# Nanobody changes against a thioredoxin family protein

Target, a thioredoxin family protein from unclassified Pseudomonadota: MSFSYSMPTVTLILYTRKDCHLCEDMHYQLQELQRDYRFEIDLRDVDAHPDWTSAYSDKVPLLLAGSDEICRYFLDLEALKEHVLS

Starting nanobody: QVQLQESGGGLVQAGGSLRLSCAASGSISSILSVGWYRQAPGKQRELLASIIFDGITRYADSVKDRFTISRDNAKNTVYLQINSLKPEDTAVYYCNSATLTRSGGMEYYWGQGTQVTVSS

Computed backbone of the complex, before any changes:
Amino acid sequence: MSFSYSMPTVTLILYTRKDCHLCEDMHYQLQELQRDYRFEIDLRDVDAHPDWTSAYSDKVPLLLAGSDEICRYFLDLEALKEHVLS
Amino acid sequence: QVQLQESGGGLVQAGGSLRLSCAASGSISSILSVGWYRQAPGKQRELLASIIFDGITRYADSVKDRFTISRDNAKNTVYLQINSLKPEDTAVYYCNSATLTRSGGMEYYWGQGTQVTVSS
């Protein structure tokens, strides 16, 4: 089914690292949730940019909406819904 | 700090099974999750399964009908049961822990790996 209306799509930032199974788990969970909720995932490797490494290297996986932290390490479905259902 | 040691690999005929073990020592109460990976020659390491301390498990689609991850808290050991083995399952298998640091961050520790070789 295709809808013709335009709604702003929320982009969530997911900070990850190579060899991080919690990161892979959260990314997979978010991809499954995209079937039911409309959002985009901006997947970032914290080691690709010095500013990200400095800020986030021991906090991955870290899920943000803009400047708001949704959750880290494990997915918080209620917090996610608050950011993507508005 | 955490030390992980894999065991249980070996040579097995196609169709066979192995049970891999990941024994943890050190600051084991800080381990929040354990994952199993494998790496075949010339390929990237791939995540197969994970288990968090509340018991929730996850599997890669490619193995979810053949592999089972489980935990024995009394032995501080996480297992990977690998069934219906195929030659393409030949790889070094590694376990990896997600471990909470004293500062509230997260560090990931690797074992040394255990070789699984599947012959036809």

The site comprised target helix residues His21, Leu22, Glu24, Asp25, Tyr28 and Gln29, and loop residues Asp19, Cys20, Asp58, Val60, Tyr73, Phe74 and Leu75. Numbering is sequential along each chain, not by an antibody scheme.

All structures and rankings were computational predictions, not measurements. Each candidate carried changes to the nanobody and was compared with the template, the best design up to that point.

## Ile52 to Arg, Asn96 to Asp

Ile52 in CDR2 packed on target Phe74, while Asn96 in CDR3 hydrogen-bonded to target His21. The candidate ranked far higher and became the template.

Arg52 and Asp96 kept those contacts, and contact with target Leu22 shifted from binder Ser33 to Tyr108. A carboxylate may suit histidine better than an amide does, but neither change was isolated.

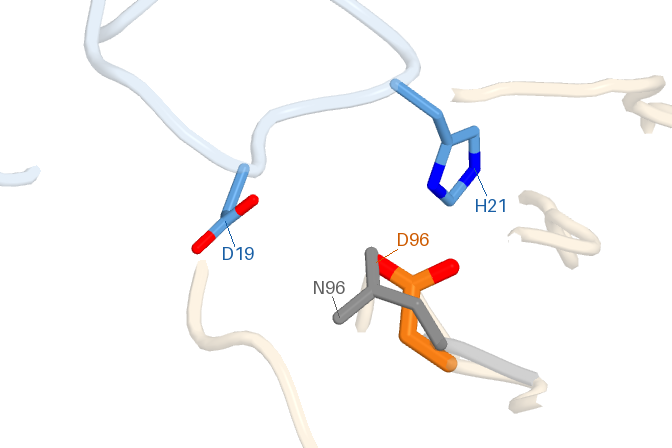
Asn96 to Asp near target Asp19 and His21, with the old side chain gray, the new one orange and target residues blue. These views use one predicted model apiece and draw its polar contacts as dashes; the description keeps to bonds found in a majority of the models.

## Arg58 to Tyr, Gly105 to Ala, Met106 to Pro

Arg58 in CDR2 formed a salt bridge with target Asp25 and packed on Tyr28. In CDR3, Gly105 grazed target Asp58 and Tyr73, while Met106 packed on Leu22 and Tyr73 and hydrogen-bonded to Asp58, backbone to backbone. This combination ranked lower.

Tyr58 traded the salt bridge for a hydrogen bond to target Gln29. Pro106, lacking an amide hydrogen, lost the backbone bond. Binder Gly104 also lost its bond to target Tyr73, and binder Phe53 its packing on Phe74. A less well anchored CDR3 probably contributed.

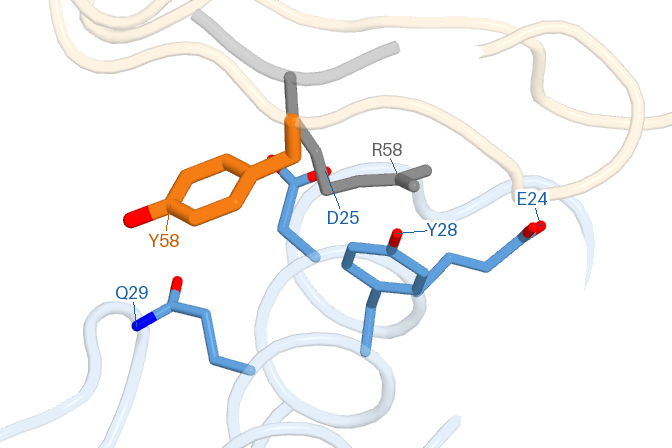
Arg58 to Tyr beside target Glu24, Asp25, Tyr28 and Gln29.

## Ser33 to Asp, Ser50 to Asp, Ser97 to Thr

Ser33 in CDR1 hydrogen-bonded to target His21. Ser50 in CDR2 packed on His21 and bonded to Asp25, while Ser97 in CDR3 only brushed His21. The result ranked far lower.

No reliable pose emerged. Added negative charge near target Asp25 may have been repulsive.

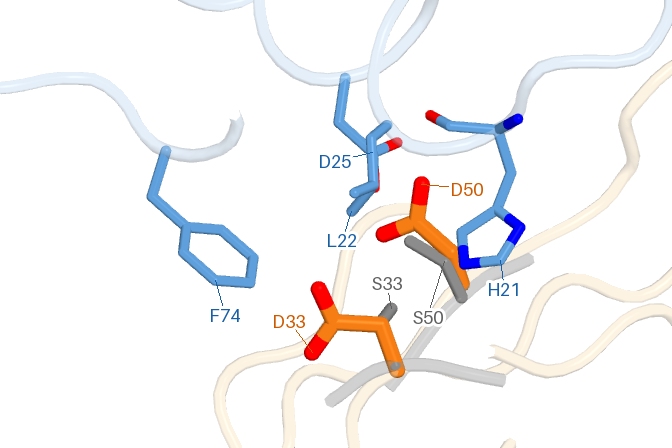
Ser33 to Asp and Ser50 to Asp, overlaid on the template pose near target His21, Leu22, Asp25 and Phe74.

## Ser33 to Asn, Arg52 to Phe

Ser33 sat against target His21, and Arg52 against Phe74. Changing both gave a far lower rank.

The binding mode was uncertain. Asparagine may have crowded the histidine, though the new ring at 52 could also have been responsible.

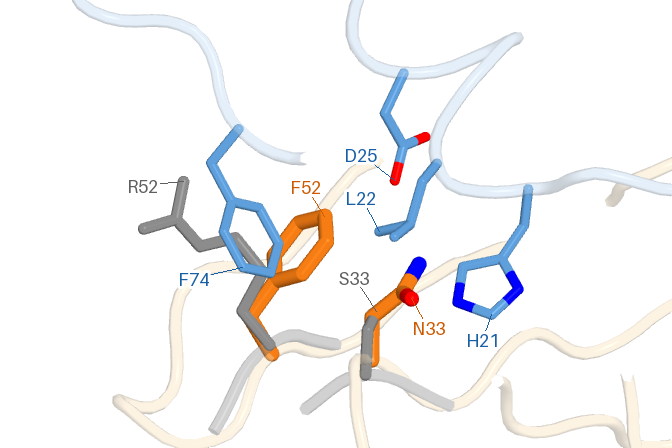
Ser33 to Asn and Arg52 to Phe, overlaid near target His21, Leu22, Asp25 and Phe74.

## Ser50 to Asp, Arg58 to Gly, Ala98 to Pro

Ser50 and Arg58 both engaged target Asp25, and Ala98 in CDR3 packed on Leu22. The candidate fell far below the template.

It could not be placed with confidence. Target Asp25 would have lost its positive partner and gained a like-charged neighbor, plausibly a costly exchange.

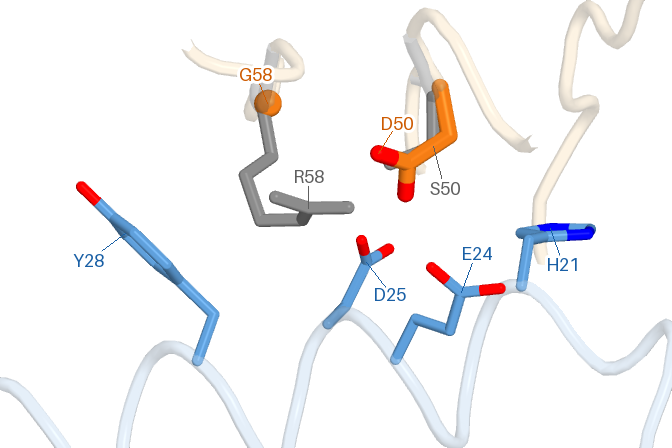
Arg58 to Gly and Ser50 to Asp, overlaid near target His21, Glu24, Asp25 and Tyr28.

## Leu32 to Phe, Ser33 to Asn

In CDR1, Leu32 packed on target Phe74 and Ser33 bonded to His21. This pair ranked far lower.

The complex was poorly defined. Asn33 had now appeared in two such candidates, suggesting limited room beside target His21.

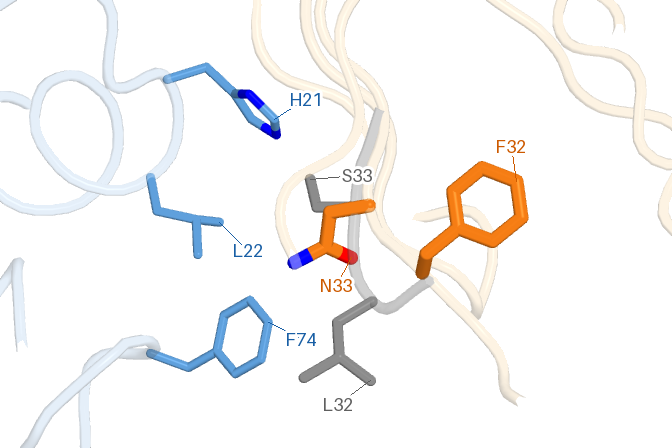
Ser33 to Asn and Leu32 to Phe, overlaid near target His21, Leu22 and Phe74.

## Ser50 to Thr, Arg58 to Gln

Ser50 hydrogen-bonded to target Asp25, and Arg58 supplied the salt bridge to it. The candidate ranked higher, replacing the template.

Thr50 kept the hydrogen bond and added packing on Asp25. Gln58 bonded to the target's Asp25 side chain and backbone, and to Gln29. Binder Asp61 gained a bond to target Tyr28, while binder Tyr108 exchanged packing on Leu22 for a bond to its backbone. This wider network apparently outweighed the lost salt bridge.

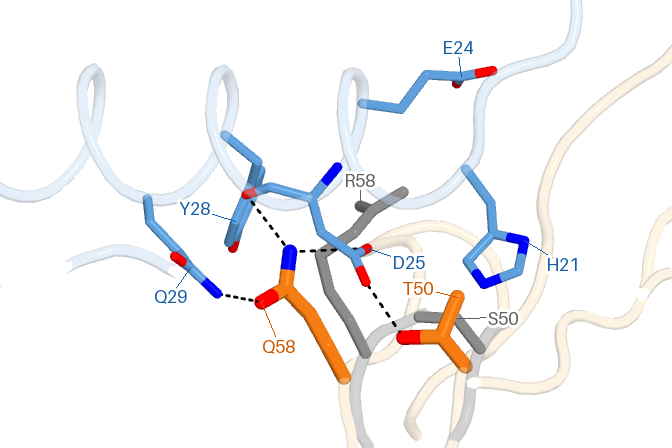
Arg58 to Gln and Ser50 to Thr beside target His21, Glu24, Asp25, Tyr28 and Gln29.

## Leu32 to Ile, Ser33 to Arg

Leu32 leaned on target Phe74, and Ser33 on His21. With both replaced, the design ranked far lower.

No dependable pose was found. Arginine's bulk fitted the idea of crowding at 33, although Ile32 could have contributed.

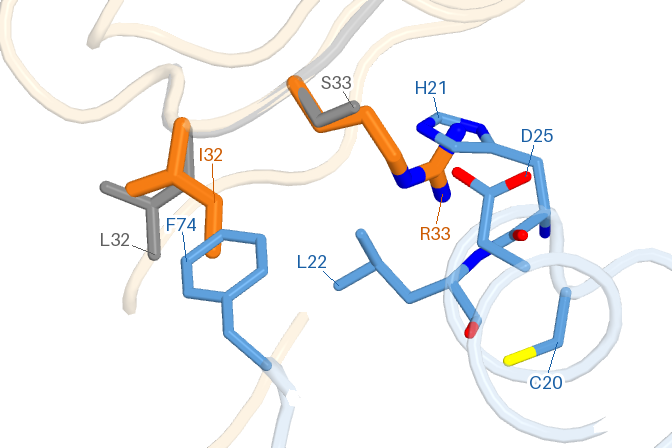
Ser33 to Arg and Leu32 to Ile, overlaid near target Cys20, His21, Leu22, Asp25 and Phe74.

## Gly105 to Asp, Tyr108 to Glu

Gly105 skimmed target Asp58 and Tyr73. Tyr108 in CDR3 packed on target Cys20 and His21 and bonded to the Leu22 backbone. The ranking dropped steeply.

The interface was unresolved. Losing the ring and adding acids near target Asp19 and Asp58 were both plausible causes.

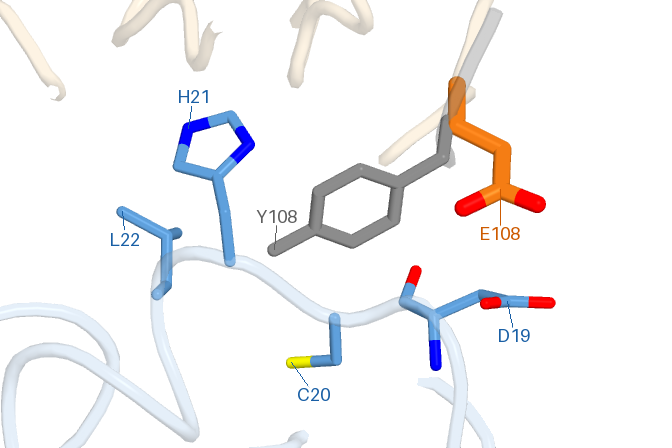
Tyr108 to Glu, overlaid near target Asp19, Cys20, His21 and Leu22.

## Thr50 to Tyr, Asp96 to Leu

Thr50 touched target His21 and bonded to Asp25, while Asp96 bonded to His21. These changes ranked far lower.

The prediction settled on no clear pose. Leucine's side chain cannot hydrogen-bond, and tyrosine was probably too large for position 50.

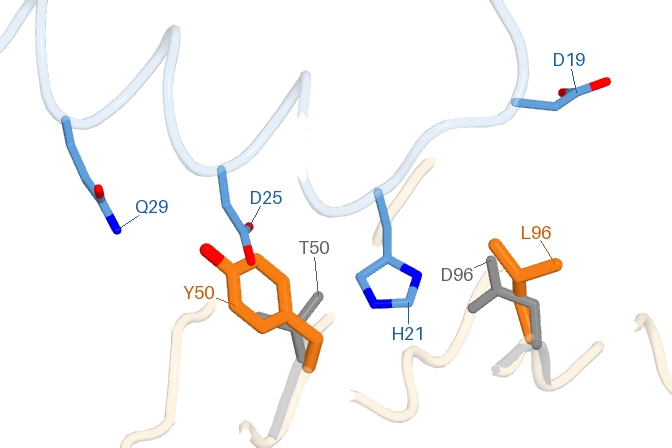
Thr50 to Tyr and Asp96 to Leu, overlaid near target Asp19, His21, Asp25 and Gln29.

## Leu32 to Arg, Val34 to Glu, Ser103 to Thr

Leu32 packed on target Phe74. Val34 in CDR1 and Ser103 in CDR3 hardly reached target His21 and Asp58, respectively. A far lower rank followed.

Placement was unreliable. Position 34 usually faces a nanobody's core, so glutamate may have disturbed the fold.

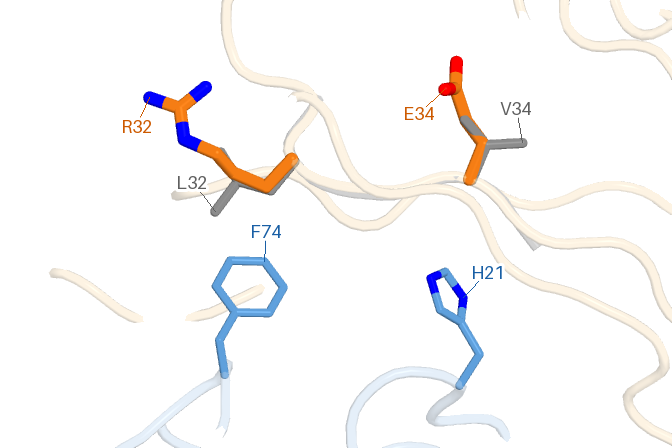
Leu32 to Arg and Val34 to Glu, overlaid near target His21 and Phe74.

## Val34 to Tyr, Thr50 to Lys, Tyr108 to Leu

Val34 grazed target His21, Thr50 bridged His21 and Asp25, and Tyr108 covered Cys20 and His21. The trio ranked far below the template.

No trustworthy complex resulted. Although lysine complements target Asp25 in charge, crowding at 34 or 50, or losing the ring at 108, may have mattered more.

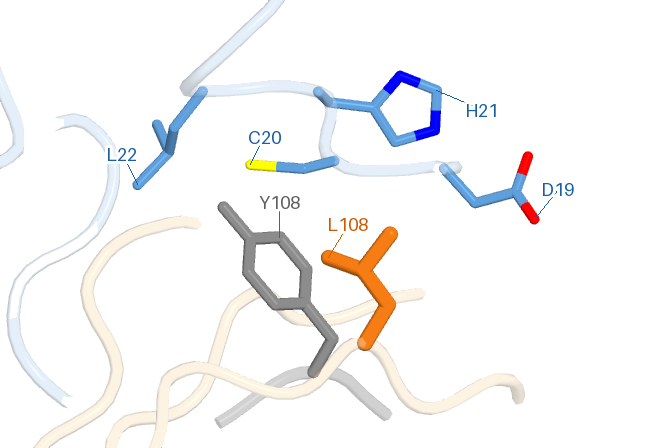
Tyr108 to Leu beside target Asp19, Cys20, His21 and Leu22.

## Phe53 to Asn, Ile56 to Thr, Tyr108 to Phe

In CDR2, Phe53 now only brushed target Phe74, and Ile56 had no lasting contact. Tyr108 lay on target Cys20 and His21 and bonded to the Leu22 backbone. This candidate ranked higher and was carried forward.

Phe108 gave up that bond but packed on all three residues, suggesting that the ring mattered more than the hydroxyl. Asn53 and Thr56 made no persistent target contacts, so contacts could not explain any contribution from them.

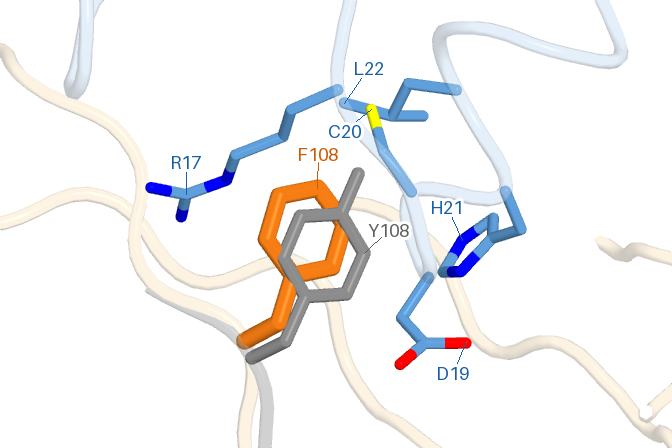
Tyr108 to Phe beside target Arg17, Asp19, Cys20, His21 and Leu22.

## Gln58 to Arg, Asp96 to Asn

Gln58 bonded to target Asp25 and Gln29, and Asp96 to His21. Restoring both starting residues ranked far lower.

Arg58 regained its salt bridge but lost target Gln29, and Asn96 only grazed Asp19 and His21. Binder Asp61 lost target Tyr28, and binder Ser33 its packing on His21. New contacts, from binder Tyr37 to target Asp19 and binder Leu100 to target Tyr73, apparently did not compensate for the looser hold on the helix.

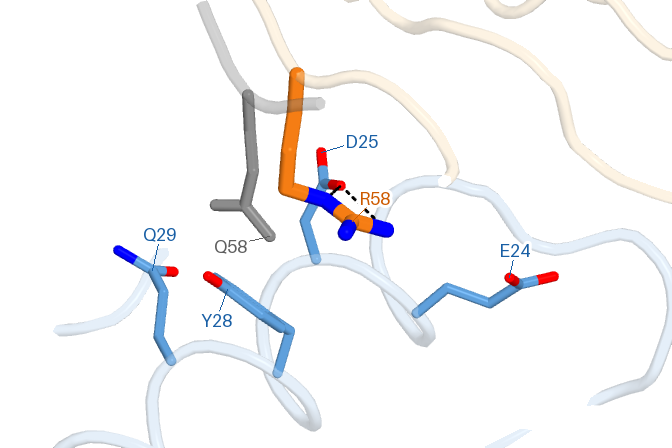
Gln58 to Arg beside target Glu24, Asp25, Tyr28 and Gln29.

## Gly35 to Ser, Asp96 to Glu, Ser103 to Val

Gly35 in CDR1 barely met target His21, which Asp96 hydrogen-bonded. Ser103 lightly touched target Asp58. The candidate ranked much lower.

Its pose was uncertain. Glutamate preserved the charge, but its extra length, or the added side chain at 35, may have crowded His21.

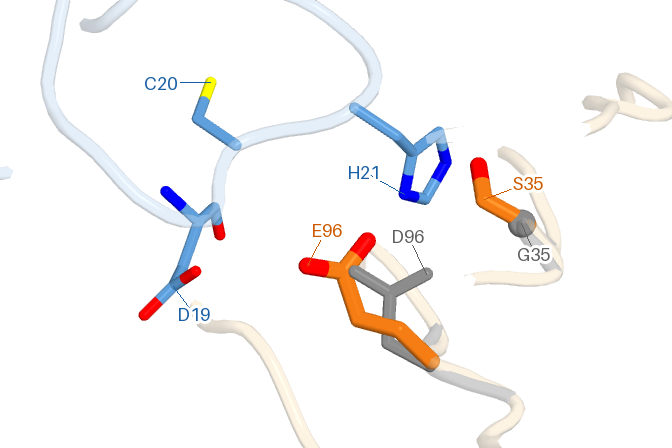
Asp96 to Glu and Gly35 to Ser, overlaid near target Asp19, Cys20 and His21.

## Leu32 to Ile, Arg52 to Tyr, Gly104 to Arg

Leu32 and Arg52 both packed on target Phe74, and the backbone of Gly104 in CDR3 bonded to target Tyr73. The design ranked far lower.

No convincing pose formed. Replacing glycine may have strained the loop, or the other changes may have spoiled packing around Phe74.

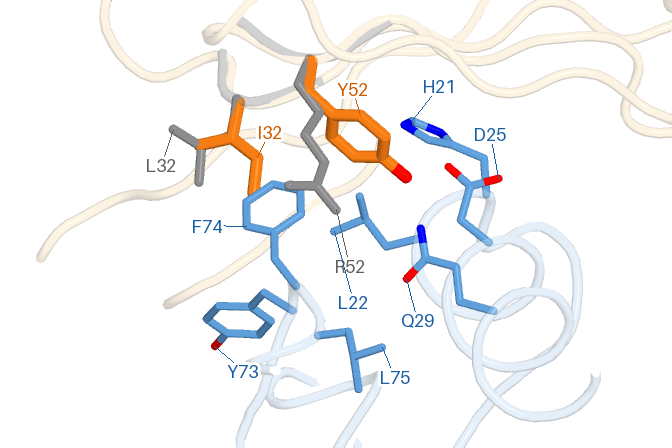
Arg52 to Tyr and Leu32 to Ile, overlaid near target His21, Leu22, Asp25, Gln29, Tyr73, Phe74 and Leu75.

## What the target wanted from a binder

The best design ranked far higher than the start and had a confidently predicted interface. It carried Thr50, Arg52, Asn53, Thr56, Gln58, Asp96 and Phe108.

Final nanobody: QVQLQESGGGLVQAGGSLRLSCAASGSISSILSVGWYRQAPGKQRELLATIRNDGTTQYADSVKDRFTISRDNAKNTVYLQINSLKPEDTAVYYCDSATLTRSGGMEFYWGQGTQVTVSS

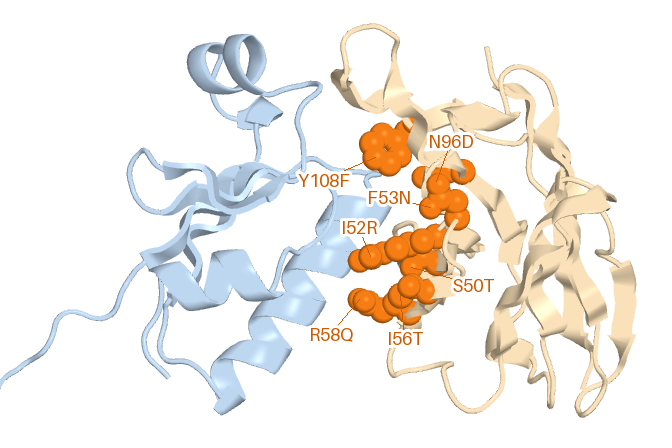
The final complex, with the target pale blue, the binder pale orange and side chains differing from the start as orange spheres.

The predictions favored enclosing target His21 with short polar side chains (binder Ser33, Thr50 and Asp96), backed by framework Tyr37 and Leu47. They favored neutral hydrogen-bonding partners at binder 50 and 58 for target Asp25 and Gln29, and an aromatic ring at binder 108 over target Cys20, His21 and Leu22. Binder Leu32 and Arg52 covered target Phe74, while binder Gly104 and Met106 anchored CDR3 to target Tyr73 and Asp58.

Changes always came in groups, so individual preferences remained inferences. The predictions argued against larger residues at binder 33, bulky or charged ones at 50, replacing Asp96, removing the ring at 108, and disrupting CDR3's backbone bonds.